Engineer: This site poses a mixed chemical problem. It is built mostly from loops, with leucine, proline and tryptophan surfaces set among many aspartates and glutamates. A binder has to cover the greasy parts and also answer the negative charge. The target is a glycoside-hydrolase family GH114 TIM-barrel domain-containing protein, and the binder is a 70-residue minibinder.
Target sequence: MTVRRALPLLAAAAVLLTGCAGQSPPPHDPPAGPQLPPAGGQLDYQLGGAYDPPDGVDIVVRDRAAASVDDLYSVCYVNGFQTQPGELDAWPDDLLLRDDDGEPVIDPDWPDEVILDTRKADEIAKIVGPWIRDCASDGFDAVEFDNLDTYTRTDGALTRDDALDLATLLVDTAHDVGLAAGQKNAAEDASLLHSRAGFDFAVVEECAAYEECSAYTEVYGDHVLVIEYTDNLPRPWDEVCADPETPASVVLRDRDLVTPDDSAYVFETCG
Starting binder sequence: MPFFDRAKEIVKKFRKFFKEKGEDEYLAAAEEALRFLEENPDKKNDPEVLKELRKQMAVLVILYYKVKAE

Analyst: One caution: the structures and the verdicts here are all computed, and no affinity has been measured. The starting binder is the current lead, and it uses its first loop, helix 1 and helix 3.

Engineer: The first mutant combines Pro2Lys, Lys66Tyr and Lys68Trp. In the loop, Pro2 touches the target's Asp256 and Val258. On helix 3, Lys66 only grazes Glu103, while Lys68 forms a salt bridge with Asp93. Is it likely to gain or lose affinity?

Analyst: Likely to lose affinity, by prediction, so the starting binder stays the lead. The modelled contacts of all three new residues are too uncertain to read. One plausible factor is that tryptophan cannot replace the charge Lys68 offers Asp93, but the edits came together.

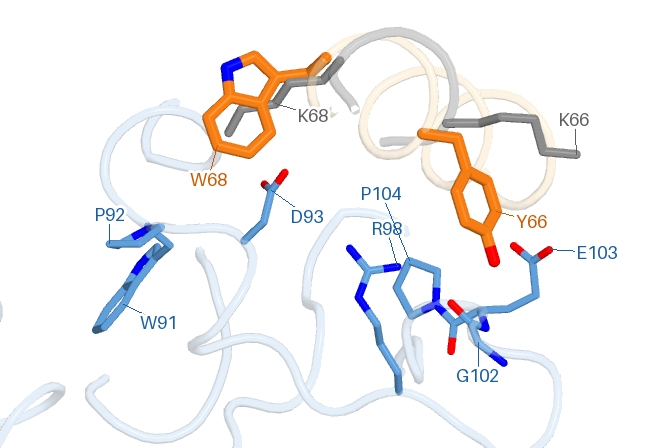
Lys66Tyr and Lys68Trp on the binder, old side chains gray and new ones orange, near the target's Trp91, Asp93 and Glu103 in blue. Here and below, any dashes link polar atoms that lie close in one sampled model; the text follows the consensus of the predictions, so the two can differ.

Engineer: Next, Met57Lys with Ile62Val, both on helix 3. Met57 lies against the target's Pro111, and Ile62 against Ile106. What is the predicted effect on complex formation?

Analyst: Complex formation is predicted to be disfavoured, and the lead is unchanged. Neither new side chain is placed reliably. Lysine may be a poor swap for greasy methionine beside a proline, though the valine edit could share the blame.

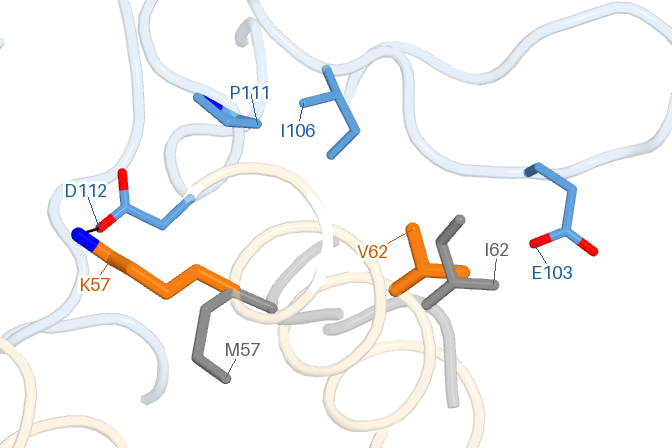
Met57Lys and Ile62Val, with the target's Glu103, Ile106, Pro111 and Asp112.

Engineer: Now Arg6Ala, Asn45Gly and Tyr64Trp. Arg6, on helix 1, touches the target's Pro85 and Trp110 and forms salt bridges with Asp112 and Glu113. Asn45 sits in a loop, just brushing Asp256. Tyr64, on helix 3, covers Leu88. Does this strengthen, weaken or preserve binding?

Analyst: Preserves it, by this computed estimate; with no gain, the lead stays. Ala6 loses steady contact with the target, Gly45 makes a backbone hydrogen bond to Asp262, and Trp64 touches Leu88 and Asp89. The binder also shifts: Pro2 reaches Gly48 and Ile10 reaches Pro85 and Gly86, while Met1 loses its backbone pairing with Asp256, Phe3 leaves Pro111 and Ile10 leaves Asp112. Gains and losses may simply offset each other.

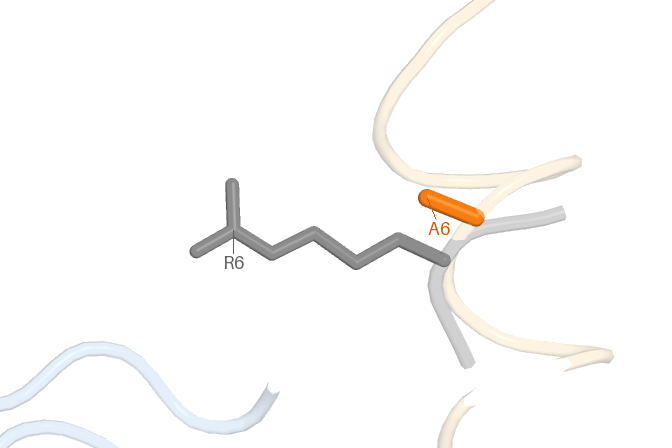
Arg6Ala, with no target residue close enough to be drawn.

Engineer: Arg54Val, Ala58Tyr and Lys68Thr, all on helix 3. Arg54 touches the target's Asp109 and its side chain hydrogen-bonds to that residue's backbone. Ala58 lightly meets Ile106 and Pro111, and Lys68 pairs with Asp93. Gain or loss?

Analyst: Likely to lose affinity, the prediction says, and the lead holds. No dependable new contacts emerge. Two positively charged residues disappear from an acidic site, which may matter, but the bulky Tyr58 cannot be ruled out as the cause.

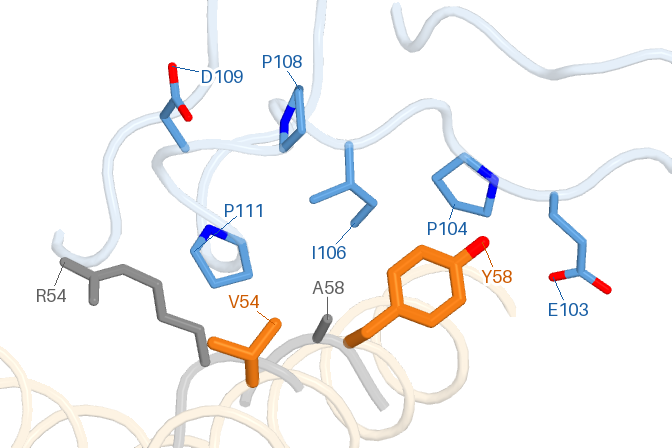
Arg54Val and Ala58Tyr, with the target's Ile106, Asp109 and Pro111 among the residues drawn.

Engineer: Ala58Lys alone. The alanine has only that slight contact with Ile106 and Pro111. How should complex formation respond?

Analyst: Complex formation is predicted to be favoured, and this mutant becomes the current lead. Lys58 now lies against the target's Ile106, while Ile62 gives up its own firm contact there. Lysine's long greasy stem may cover the isoleucine while its charged end stays in water.

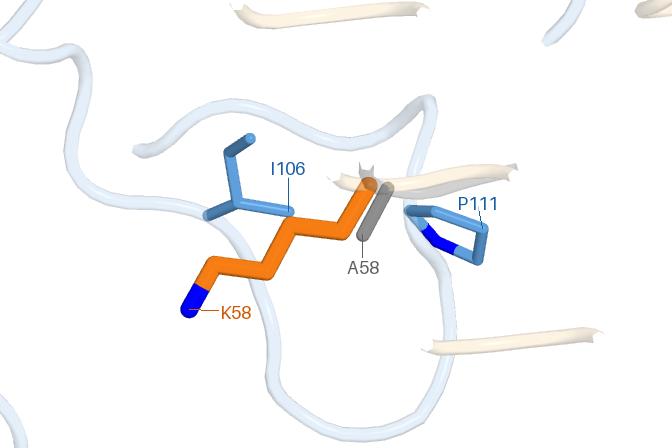
Ala58Lys, with the target's Ile106 and Pro111.

Engineer: From that lead, Phe3Trp with Lys58Asn. Phe3, on helix 1, sits against the target's Trp110 and Pro111, and Lys58 against Ile106. Stronger, weaker or the same?

Analyst: Much weaker, by this computed estimate; the Lys58 lead stays. The new contacts cannot be trusted. Asparagine is too short to offer lysine's greasy stem, and tryptophan may be too large at position 3, but the pair cannot be separated.

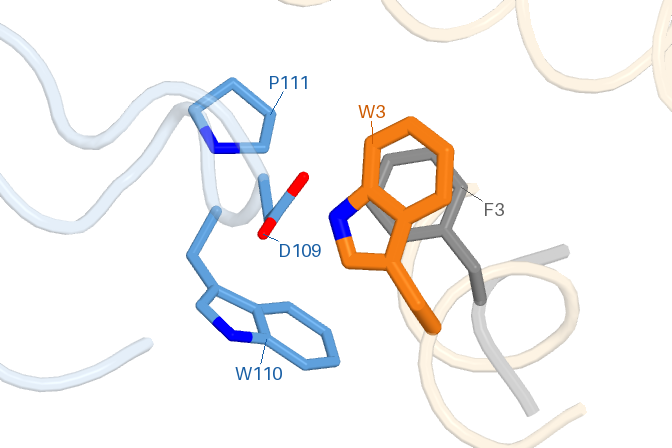
Phe3Trp, with the target's Asp109, Trp110 and Pro111.

Engineer: Arg6Tyr alone. This arginine touches the target's Pro85 and Trp110 and pairs with Asp112 and Glu113. Does affinity rise or fall?

Analyst: Likely to fall, by prediction, so the lead is kept. Tyr6 has no settled position. It is aromatic but lacks the positive charge for those acids. That is only a partial account, since Ala6 held level alongside other edits.

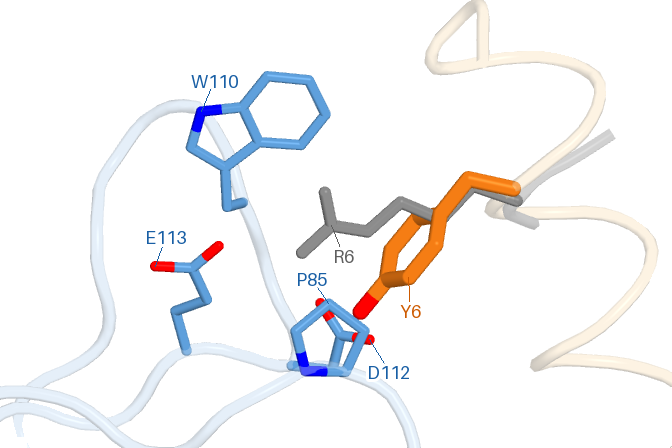
Arg6Tyr, with the target's Pro85, Trp110, Asp112 and Glu113.

Engineer: Pro2Glu alone, where the proline now touches only the target's Asp256. What happens to complex formation?

Analyst: Complex formation is predicted to be strongly disfavoured, and the lead remains. The model gives no reliable contacts for Glu2. A negative side chain beside an aspartate probably meets repulsion.

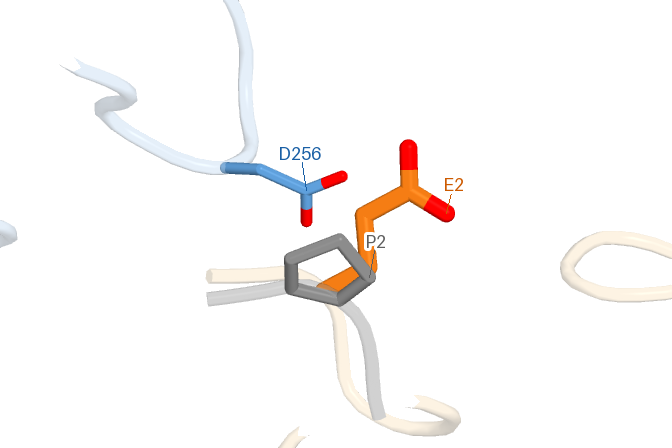
Pro2Glu, with the target's Asp256.

Engineer: Ile62Asn alone. In the lead, Ile62 makes light contact with the target's Glu103, Pro104 and Ile106. Strengthens, weakens or preserves?

Analyst: Weakens binding badly, by this computed estimate; the lead stands. Where Asn62 would settle is unclear. A polar amide is likely a poor match for the proline and isoleucine there.

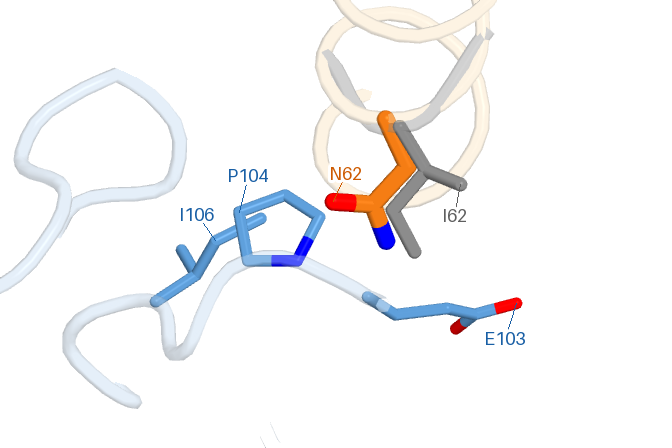
Ile62Asn, with the target's Glu103, Pro104 and Ile106.

Engineer: Arg6Asp, Lys13Arg and Val61Ile together. Arg6 has the contacts already described. Lys13, on helix 1, pairs with the target's Asp89, and its side chain hydrogen-bonds to Gly86's backbone. Val61, on helix 3, touches Ile106. Gain or loss?

Analyst: Likely to lose a great deal of affinity, according to the prediction, with no change of lead. The new contacts are unresolved. Asp6 would face the target's Asp112 and Glu113 with like charge, a plausible culprit, though the bundle proves nothing about any one edit.

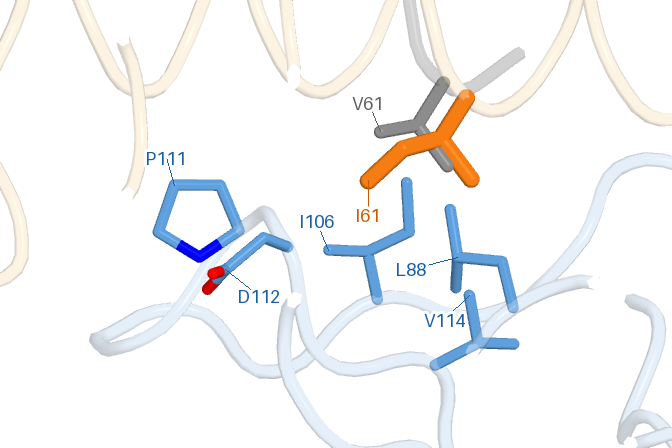
Val61Ile, with the target's Leu88, Ile106, Pro111, Asp112 and Val114.

Engineer: Met57Arg alone, with the methionine against the target's Pro111. How does complex formation fare?

Analyst: Complex formation is predicted to be strongly disfavoured, and the lead is retained. Arg57 finds no trustworthy placement. As with Met57Lys, a charge probably suits this greasy contact badly, and this time no other edit confuses the picture.

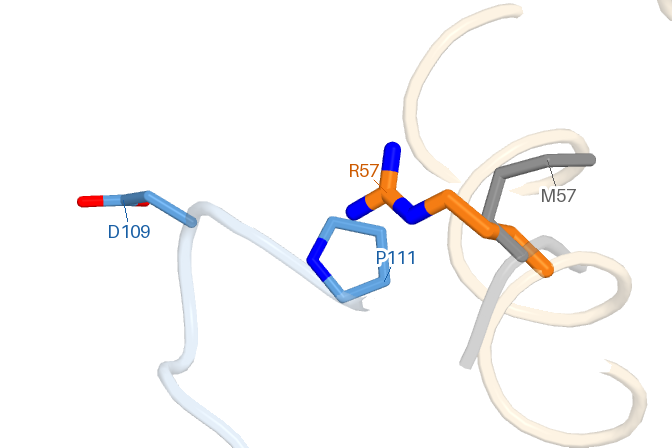
Met57Arg, with the target's Asp109 and Pro111.

Engineer: Phe3Leu, Lys58Arg and Tyr65Gln. Phe3 meets the target's Trp110 and Pro111, Lys58 meets Ile106, and Tyr65, on helix 3, covers Leu88, Leu96, Pro104 and Val114. Your estimate for binding?

Analyst: Much weaker, by this computed estimate, and the lead does not move. None of the three gives a readable new contact. Two aromatic side chains vanish from greasy surfaces, which may explain much of it, but their shares are unknown.

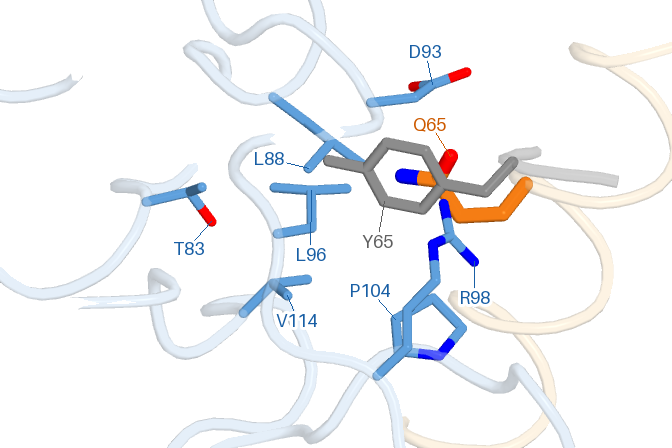
Tyr65Gln, with the target's Leu88, Leu96, Pro104 and Val114 among the residues drawn.

Engineer: Phe14Leu with Ile62Glu. Phe14, on helix 1, covers the target's Leu88, and Ile62 lightly meets Glu103, Pro104 and Ile106. Up or down in affinity?

Analyst: Likely well down, by prediction; the lead stays put. The model is unsure of both new residues. Glu62 would bring negative charge near Glu103, a probable penalty, with the leucine's part undetermined.

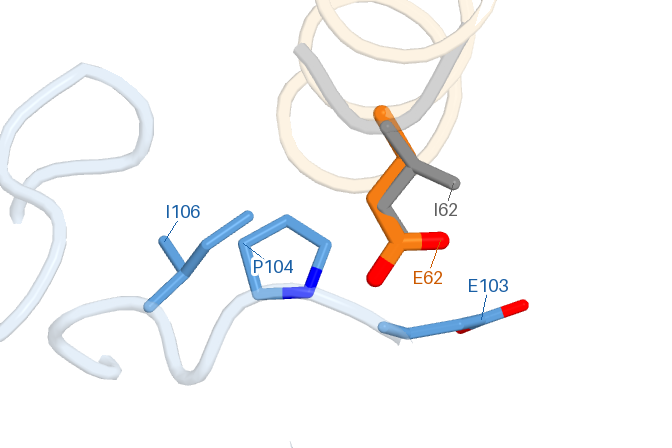
Ile62Glu, with the target's Glu103, Pro104 and Ile106.

Engineer: Lys58Leu alone, replacing the lysine that lies against the target's Ile106. Is complex formation helped or hurt?

Analyst: Complex formation is predicted to be disfavoured, so Lys58 remains in the lead. Leu58's contacts are not dependable. Leucine is greasy but has no charged end for the water, so greasiness alone seems not to be enough here.

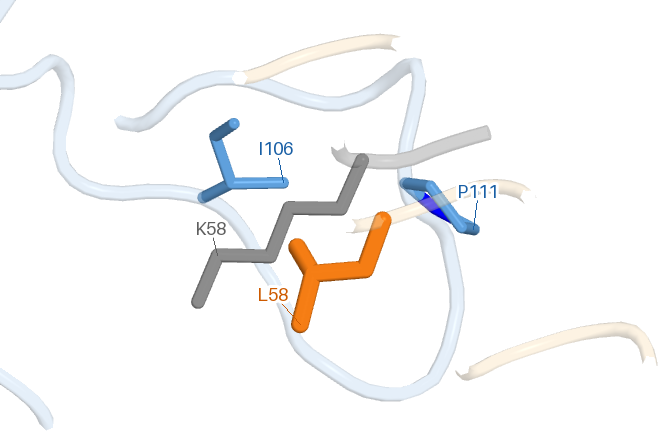
Lys58Leu, with the target's Ile106 and Pro111.

Engineer: Met1Arg with Arg6Lys. Met1 pairs backbone to backbone with the target's Asp256, and Arg6 keeps its contacts with Pro85, Trp110, Asp112 and Glu113. Stronger, weaker or unchanged?

Analyst: Much weaker, by this computed estimate, with the lead unchanged. The predicted contacts are too vague to explain it. Lys6 keeps the positive charge, so loss of charge is not the answer.

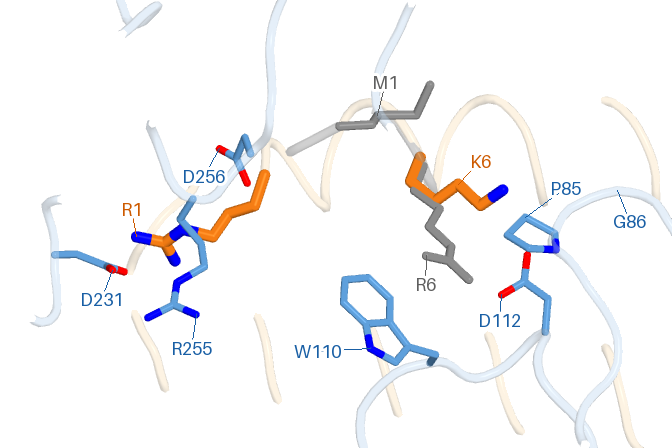
Met1Arg and Arg6Lys, with the target's Pro85, Trp110, Asp112 and Asp256 among the residues drawn.

Engineer: Pro2Tyr, Lys13Gln and Lys68Arg. Pro2 touches the target's Asp256, Lys13 pairs with Asp89 and hydrogen-bonds to Gly86's backbone, and Lys68 pairs with Asp93. Gain or loss?

Analyst: Likely to gain a great deal of affinity, by prediction, and this mutant becomes the current lead. Tyr2 touches the target's Asp256, Val258 and Asp262, with a hydrogen bond to Asp262. Arg68 keeps the Asp93 salt bridge, and its side chain adds hydrogen bonds to the backbone of Leu88 and Trp91. Gln13 merely grazes Leu88. Elsewhere, Arg54 gains Pro111, Ile62 regains Ile106, and Tyr65's side chain hydrogen-bonds to Leu88's backbone; Arg6 loses Glu113 and Lys58 loses Ile106. The added contacts of Tyr2 and Arg68 probably outweigh what Lys13 gave up, but no single edit is isolated.

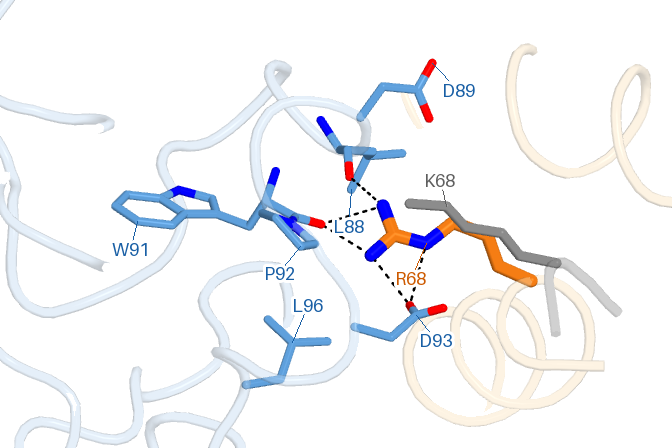
Lys68Arg, with the target's Leu88, Trp91 and Asp93 among the residues drawn.

Engineer: From this lead, Phe3Tyr with Phe14Met, both on helix 1. Phe3 sits against the target's Trp110 and Pro111, and Phe14 against Leu88. What becomes of complex formation?

Analyst: Complex formation is predicted to be favoured, and this mutant takes over as the lead. Tyr3 keeps both of its partners, Met14 meets Leu88 only lightly, and Ile10 gains contact with Leu88. Tyrosine preserves the aromatic face, but the contacts change too little to explain the gain fully.

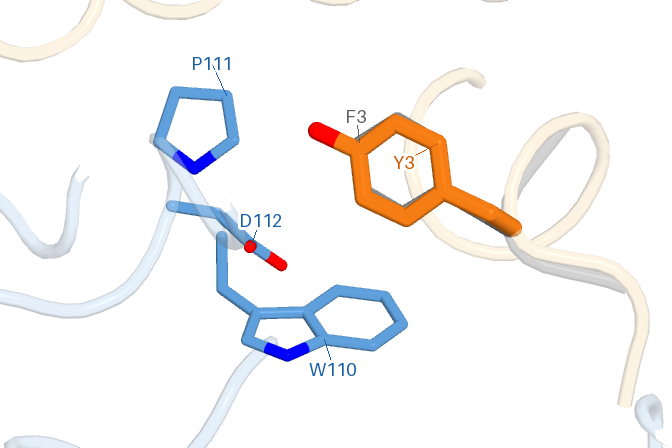
Phe3Tyr, with the target's Trp110, Pro111 and Asp112.

Engineer: Which design stands as the overall best?

Analyst: This last one, predicted to be far better than the start. It carries Pro2Tyr, Phe3Tyr, Lys13Gln, Phe14Met, Ala58Lys and Lys68Arg.
Best binder sequence: MYYFDRAKEIVKQMRKFFKEKGEDEYLAAAEEALRFLEENPDKKNDPEVLKELRKQMKVLVILYYKVRAE

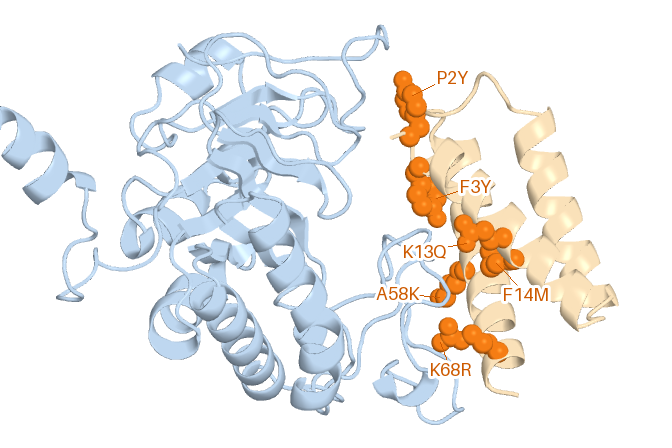
The whole complex, target pale blue and binder pale orange, with side chains that differ from the start as orange spheres.

Engineer: So what does this target want from a binder?

Analyst: On helix 3, the predictions favor greasy side chains at 57 and 62, facing the target's Pro111 and the Glu103 to Ile106 stretch. Arg57 and Asn62 each fail alone. Tyr65 covers a wide greasy patch and looks worth keeping, though glutamine was tried only in a bundle. At 68, a positive charge for Asp93 is favored, with arginine in the best design; tryptophan and threonine appear only in losing bundles.

At 58, lysine helps alone and leucine hurts alone, although lysine's contact with Ile106 is gone in the best design, so its role there is unclear.

On the first loop and helix 1, the predictions favor tyrosine at 2, near Asp256 and Asp262, and an aromatic at 3, against Trp110 and Pro111. Phenylalanine and tyrosine both serve at 3, while tryptophan fell in a bundle. Arginine at 6 is the safest choice: tyrosine fails alone, and alanine only broke even in company. Position 13 seems to tolerate losing its charge.

Above all, avoid negative charge facing the target's acids, as Glu2 shows most clearly, and avoid charged or polar replacements where the binder meets proline and isoleucine.